Mutational analysis of a minibinder against an EngB-type G domain-containing protein

The target was an EngB-type G domain-containing protein from Mycenaceae.

Target sequence: MSILFRHGPKTTIVAQESAIRRKSSSAPFRITNAEFVAAASAVDQIPKLNDRPELRAAGRANCGKSTLLNAVLGRKDLLRTSKKAGCTTTLNFYRVGEHPGSVVLVDAPGYGARGRPEWGDLFDTYVSTRKQLRRIYILFNGKHILNPADLAMLAHISDTLFTQEGTQPYTLQAVITKADCIPNSSLGQVIPTIQKQIFENAPLCLPPIITSAVMRPMFGIDAVRANIAEACGLGLLKK

Starting binder sequence: MEIKNIKTLEELEKYIEETYEEIADIEFLKKLKEAFGIKEGYKTVILSALQYTFGQISVEELYNVLKEYS

Folding the sequences together gives this model.
Amino acid sequence: MSILFRHGPKTTIVAQESAIRRKSSSAPFRITNAEFVAAASAVDQIPKLNDRPELRAAGRANCGKSTLLNAVLGRKDLLRTSKKAGCTTTLNFYRVGEHPGSVVLVDAPGYGARGRPEWGDLFDTYVSTRKQLRRIYILFNGKHILNPADLAMLAHISDTLFTQEGTQPYTLQAVITKADCIPNSSLGQVIPTIQKQIFENAPLCLPPIITSAVMRPMFGIDAVRANIAEACGLGLLKK
Amino acid sequence: MEIKNIKTLEELEKYIEETYEEIADIEFLKKLKEAFGIKEGYKTVILSALQYTFGQISVEELYNVLKEYS
Repeated sequence: MSILFRHGPKTTIVAQESAIRRKSSSAPFRITNAEFVAAASAVDQIPKLNDRPELRAAGRANCGKSTLLNAVLGRKDLLRTSKKAGCTTTLNFYRVGEHPGSVVLVDAPGYGARGRPEWGDLFDTYVSTRKQLRRIYILFNGKHILNPADLAMLAHISDTLFTQEGTQPYTLQAVITKADCIPNSSLGQVIPTIQKQIFENAPLCLPPIITSAVMRPMFGIDAVRANIAEACGLGLLKK
Repeated sequence: MEIKNIKTLEELEKYIEETYEEIADIEFLKKLKEAFGIKEGYKTVILSALQYTFGQISVEELYNVLKEYS
């Protein structure tokens, strides 16, 4: 079964609605005004950030999360890109933008096979208790199709998207990183396969944003910036 | 099956509508490149077409990429 999503009426309707939402704006937002605010290793250490819209980025270790987020924020080294084992054990909170259109970006230890149990518990507790959370970005290394740990993470997060009342307090957005590492001859197979895996394991996860922070020009970074603004109901300012 | 040179956004929209086949199909991507006269090997073009099929960019954004590389 290798049926890909067709570009048809339903697909067109979803894309059209997304484009309309991106043009809806109430407060200006400047993505490149980012600063570190706090680190937390437990739920009671999570700072109170004036109920600003929150976004969370998650991914396996070495998926390129910090590199992507630095590129999105227009920074070289605001988020750590260290490859040392066990280097990130905290939720790291960043304020992005300036009053009145600021948001909070939360960068956390990877969820997955190498993740410790308490990291999983912190992630689940954060998601279940933070009312200002608007979108979770799940990052997948594009070098290969999703592995069993990726699929298990998708299924777990998908099970938590709805409250018992049937509401969806936040949305889930897939991001494919390191698309530069896929040979051109494989792009038309690898990337659609990843989307098929995402759909089969988390049907409400939004189709992936394809990115590369190392291509010149960089690919998909503006799409991520627009996605962040849309998730928070803000109007993205271009410098 | 004649390759058509696409010069405008409206022509791209019509081409996509007339070829209502799986967008991520590699054959569709090859035909799209040929219709714009784009040389082989531009990873940005292939990724932009895929990004469009995922609904992450508009047809206008796709057109602008294709025009730049044509």

All structures were modelled, and every effect on binding is a prediction drawn from them rather than a measurement.

Under the Leu47→Val mutation, interaction with the target was predicted to be disfavoured. In the starting design, the first parent, Leu47 projected from helix 3 into a hydrophobic patch formed by target Ala179, Leu187, Met215 and Phe219. Valine kept only Phe219 of these and met target Ile210 instead, while the binder shifted. The shorter, β-branched side chain probably could not fill the patch, and leucine was retained.

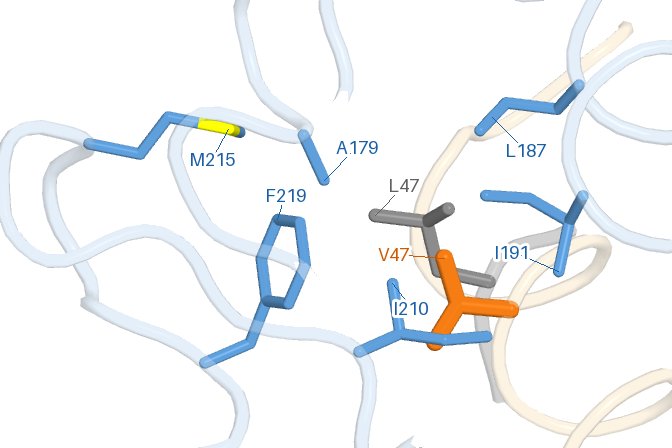
Leu47→Val, with the old side chain in gray, the new one in orange and target residues, including Ala179, Leu187, Met215 and Phe219, in blue. The close-ups each come from a single predicted structure, whose polar contacts are dashed; only those that persist from model to model count as bonds in the text.

With Leu47→Val and Phe54→Met applied together, predicted binding was greatly reduced. Val47 again failed to reach target Ala179 and Met215. Further along helix 3, Phe54 had lain against target Ile191, Gln195, Pro207, Pro208 and Ile210, and methionine lost both prolines. Because the drop exceeded that for valine alone, the flexible thioether appeared to be a poor substitute for a broad ring. The parent was unchanged.

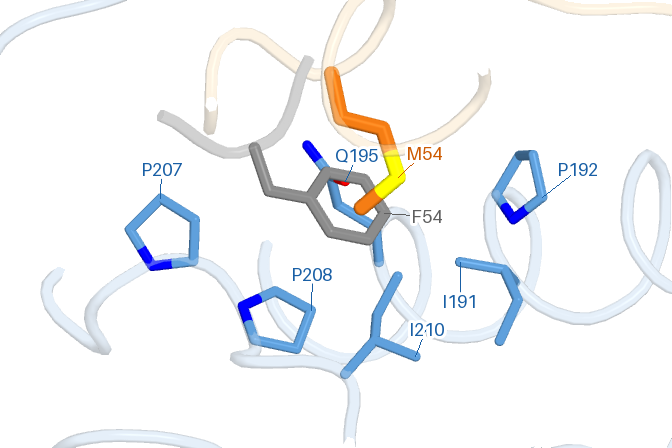
Phe54→Met among target Ile191, Gln195, Pro207, Pro208 and Ile210.

Put simply, Asp25→Phe made the binder stick more tightly in the model. The aspartate, in helix 2, had no lasting contact with the target, whereas phenylalanine rested on target Gly188. Glycine leaves its backbone exposed for a ring to cover, although removing a negative charge near a largely nonpolar surface could equally have explained the gain. This mutant became the parent.

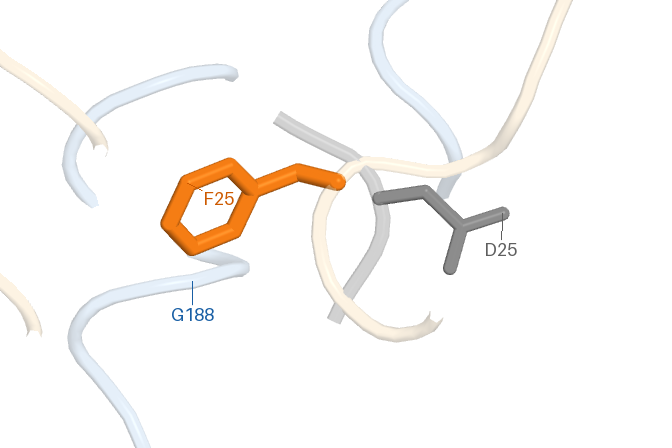
Asp25→Phe beside target Gly188.

Under Ile23→Tyr, the computed interaction was essentially unaffected. Ile23, in a binder loop, had only grazed target Ile3, Leu4 and Phe5, and tyrosine found no persistent partner. There seemed to be little to lose at this peripheral position, and the mutation was not kept.

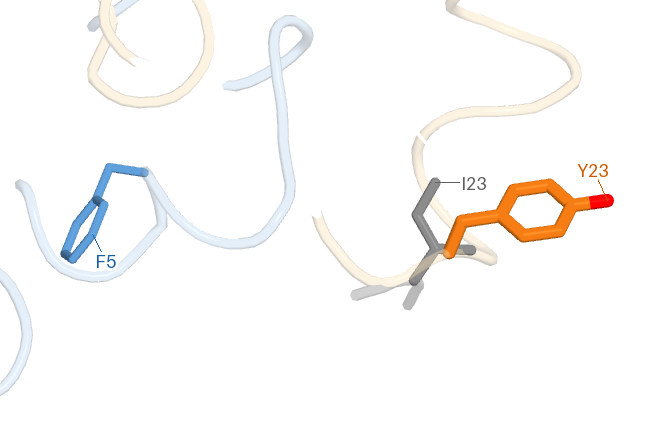
Ile23→Tyr with target Phe5.

With Thr19→Leu and Tyr20→Pro applied, binding was predicted to be enhanced. Both original loop residues had brushed target His7 in the parent, and neither replacement held a consistent contact, so the contacts did not explain the gain. Proline restricts the backbone and may have steadied the loop, but its effect could not be separated from that of the leucine. Both mutations passed into the parent.

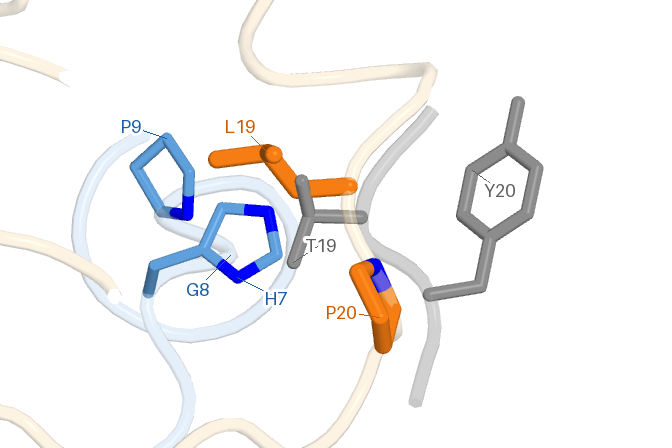
Thr19→Leu and Tyr20→Pro with target His7, Gly8 and Pro9.

In short, Thr53→Glu left the modelled binder sticking much as before. Thr53, in helix 3, had made marginal contact with target Phe5, Arg6 and His7. Glutamate settled against Phe5, while binder Leu19 and Glu21 formed hydrogen bonds from their backbones to target His7, and binder Ile16 reached target Gly8. These additions near the target's amino terminus apparently counted for little, and the parent was retained.

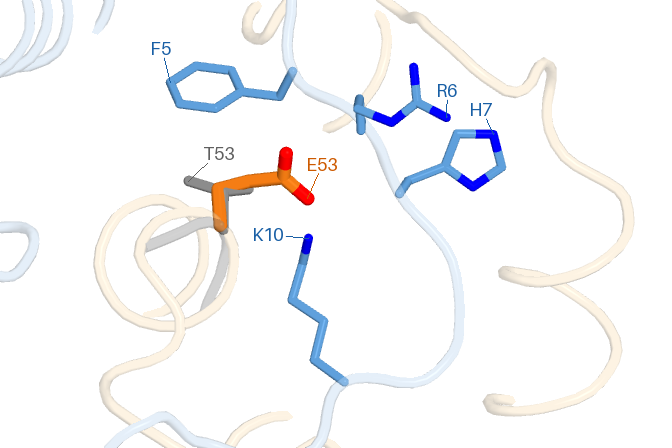
Thr53→Glu with target Phe5, Arg6, His7 and Lys10.

Under the combination of Glu40→Lys and Gln51→Phe, interaction was predicted to be strongly disfavoured. Binder position 40, in a loop, did not engage the target with either charge. Gln51, in helix 3, had lain against target Ile209 and Ile210 and hydrogen-bonded to the Ile210 backbone. Phenylalanine kept those neighbours and added target Phe219 and Ala223, but could not make the bond. Covering a backbone polar group without satisfying it may have cost more than the extra packing returned, although the charge reversal could also have contributed. Neither mutation was kept.

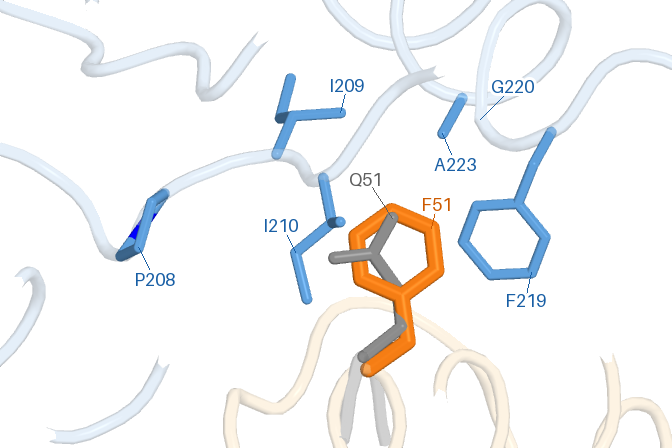
Gln51→Phe among target Ile209, Ile210, Phe219 and Ala223.

With Ile46→Val and Phe54→Tyr applied in helix 3, computed binding was reduced. Ile46 had touched target Asn184 and Leu187, and the smaller valine reached only Leu187. Tyr54 preserved the contacts of the phenylalanine and also met target Pro207. Thinner packing at position 46 or the cost of placing a hydroxyl in mostly nonpolar surroundings could have been responsible. The parent remained as it was.

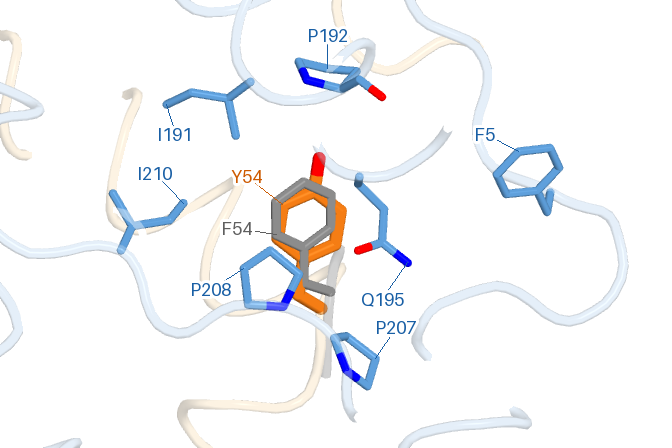
Phe54→Tyr among target Ile191, Gln195, Pro207, Pro208 and Ile210.

Put simply, Thr53→Gln with Gln56→His gave a binder expected to stick more tightly. Gln53 had no stable contact with the target. In the loop after helix 3, Gln56 had hydrogen-bonded to the backbone of target Pro207, whereas histidine bonded to the backbones of both Pro207 and Pro208 and stayed against Ile209. Proline backbones offer only carbonyl acceptors, so a well-placed donor suits them. Binder Leu50 also gained contact with target Ile210. The added bond was a plausible cause, though neither mutation was tested alone, and both were carried into the new parent.

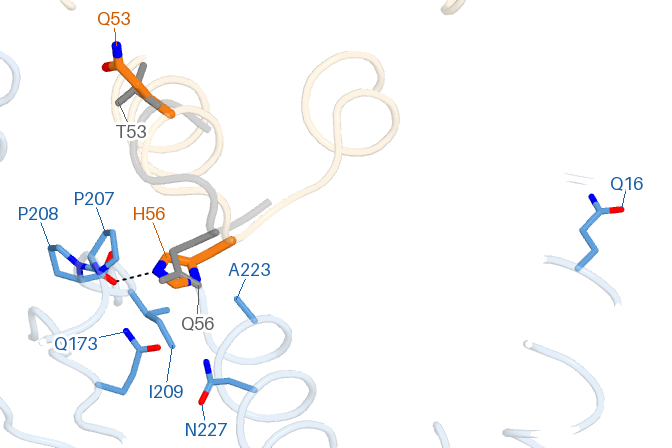
Gln56→His and Thr53→Gln with target residues including Pro207, Pro208 and Ile209.

Under Gly41→Thr, the predicted interaction was about the same. The backbone of this binder loop glycine had hydrogen-bonded to target Asn184, and threonine leaned against the same residue without that bond. One modest contact seemed to have replaced another, and glycine was kept.

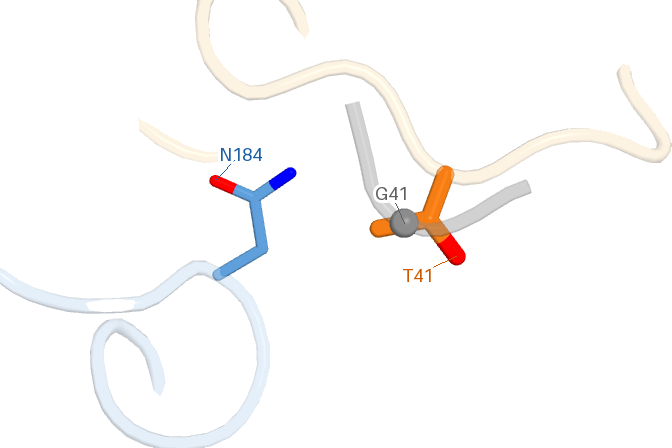
Gly41→Thr beside target Asn184.

With Phe25→Asn applied, modelled binding was maintained. Asparagine gave up target Gly188 and touched target Phe5 and Pro192 instead. That a small neutral amide served about as well as a ring suggested that the earlier gain at this position owed more to losing aspartate than to acquiring an aromatic group. The parent kept Phe25.

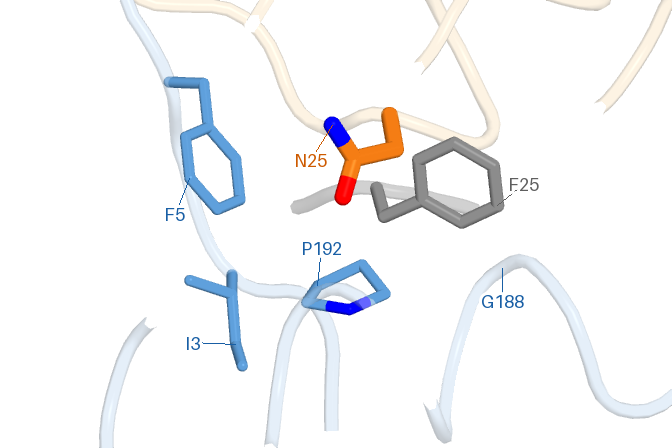
Phe25→Asn with target Phe5, Gly188 and Pro192.

In plain terms, Phe54→Trp with His56→Thr made the binder stick far less tightly in the model. Tryptophan retained most of the target neighbours of Phe54 but lost Pro207. The short threonine made neither hydrogen bond to the backbones of target Pro207 and Pro208 and only skimmed that stretch. Loss of those bonds was a likely cause, with a poor fit of the bulkier indole possibly adding to it. Both mutations were discarded.

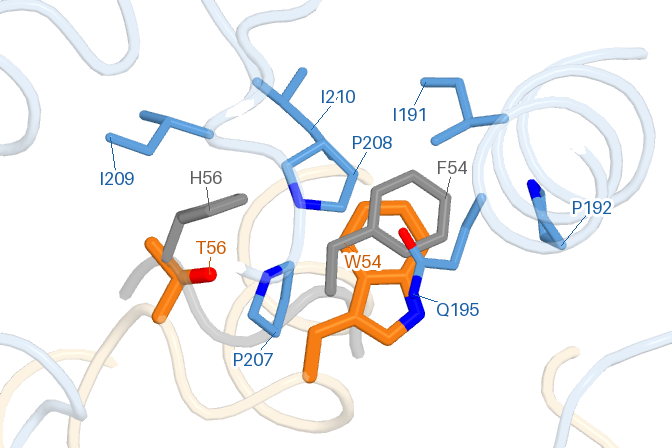
Phe54→Trp and His56→Thr with target Ile191, Gln195 and Pro207 to Ile210.

Under Leu47→Asn together with Leu50→Phe, interaction was predicted to be heavily disfavoured. In the parent, Leu47 occupied the patch around target Leu187, Met215 and Phe219, and Leu50, a helical turn away, contacted target Ile191, Pro192 and Ile210. The mutant could not be placed reliably on the target, so its contacts were unknown. A polar amide in a hydrophobic patch and a large ring in a space fitted by leucine could each have been disruptive. Both leucines were retained.

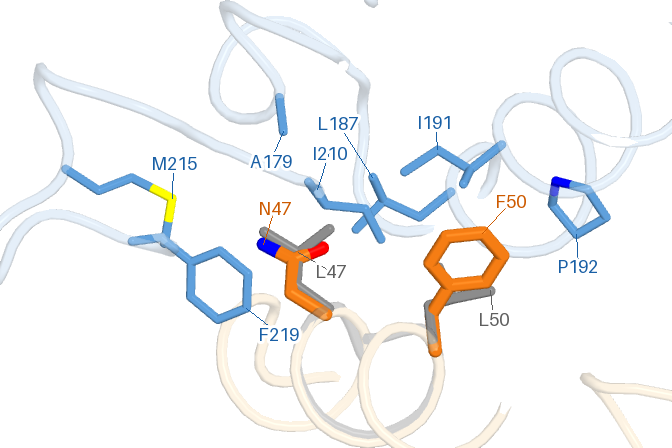
Leu47→Asn and Leu50→Phe, with the mutant superimposed on the parent's pose, near target Leu187, Ile191, Pro192, Met215 and Phe219.

With Phe25→His and Lys43→Ala applied, predicted binding was sharply reduced. Lys43, in helix 3, had hydrogen-bonded to the backbones of target Asp180 and Ile182 while lying along target Asn184, Leu187 and Met215. Alanine held none of these contacts, the binder shifted, and His25 met target Thr11 in place of Gly188. The loss may have reflected this displacement, but it could not be assigned to either mutation alone. The parent was unchanged.

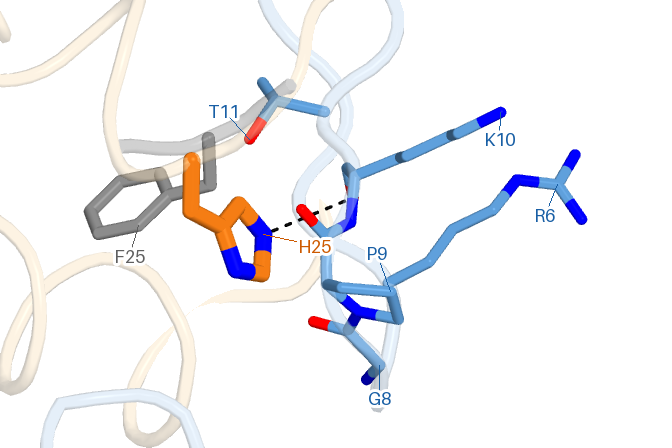
Phe25→His, with the parent superimposed on the new pose, near target Arg6, Lys10 and Thr11.

Put simply, Lys43→Leu with Gln51→Ile produced a binder expected to stick much less tightly. It adopted a different binding arrangement, in which Leu43 had no regular partner and Ile51 scarcely reached target His7. Neither aliphatic side chain could reproduce the parent's hydrogen bonds to the target backbone at Asp180, Ile182 and Ile210. Removing both polar attachments at once may have left helix 3 poorly positioned, and the mutant was set aside.

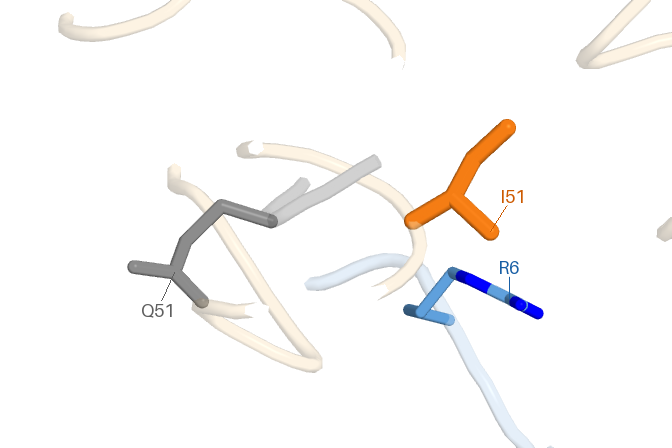
Gln51→Ile, with the parent superimposed on the new pose, near target Arg6.

Under Lys43→Gly, the computed interaction was largely unaffected. Glycine lost the lysine's hydrogen bonds and made only glancing contact with target Asn184 and Leu187, and binder Leu47 lost target Ala179. The contacts did not account for this tolerance. It implied that the lysine was dispensable by itself, and that the large losses in the preceding double mutants involved the accompanying mutations, the particular replacements or their combination. The parent kept Lys43.

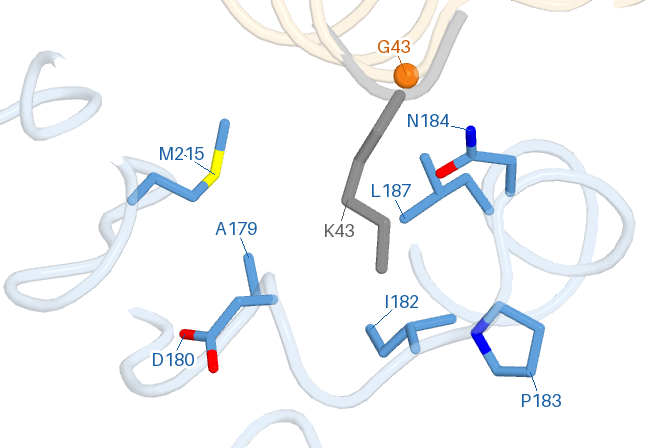
Lys43→Gly with target Asp180, Ile182, Asn184, Leu187 and Met215.

The best design overall therefore carried Thr19→Leu, Tyr20→Pro, Asp25→Phe, Thr53→Gln and Gln56→His. It was predicted to bind far better than the starting design, and its interface was modelled with confidence.

Final binder sequence: MEIKNIKTLEELEKYIEELPEEIAFIEFLKKLKEAFGIKEGYKTVILSALQYQFGHISVEELYNVLKEYS

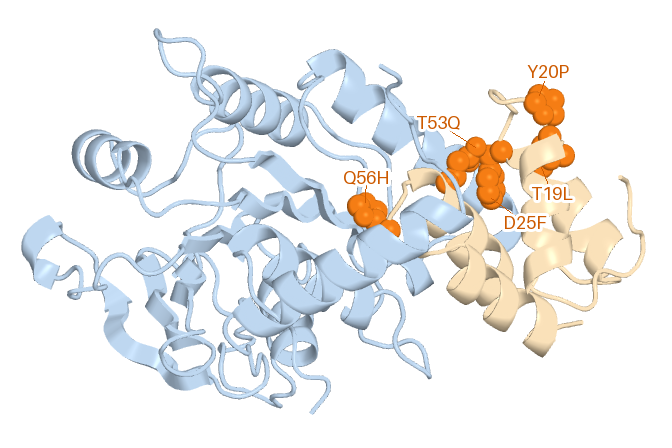
The whole final complex, with the target in pale blue, the binder in pale orange and the side chains that differ from the start as orange spheres.

Taken together, the predictions favoured an interface carried by helix 3 and the loop following it, with nonpolar side chains closely matched in size to the target surface. Binder Leu47 spanned target Ala179, Leu187, Met215 and Phe219, while binder Leu50 and Phe54 covered the region around target Ile191 and Ile210, and binder Ile46 adjoined target Leu187. Beside this core, the models preferred side chains able to hydrogen-bond to the target backbone, namely Gln51 for target Ile210 and His56, introduced alongside Gln53, for target Pro207 and Pro208. At the binder's periphery, they favoured phenylalanine or asparagine over aspartate at position 25, together with the Leu19 and Pro20 pair.

The predictions argued against shortening Leu47 and, on the less direct evidence of double mutants, against making it polar, trimming Ile46, enlarging Leu50, replacing Phe54 with methionine, tyrosine or tryptophan, or removing the hydrogen bonds made by binder positions 51 and 56. Contacts alone were an unreliable guide, since neither adding them at the target's amino terminus through Thr53→Glu nor removing them through Lys43→Gly appreciably changed predicted binding.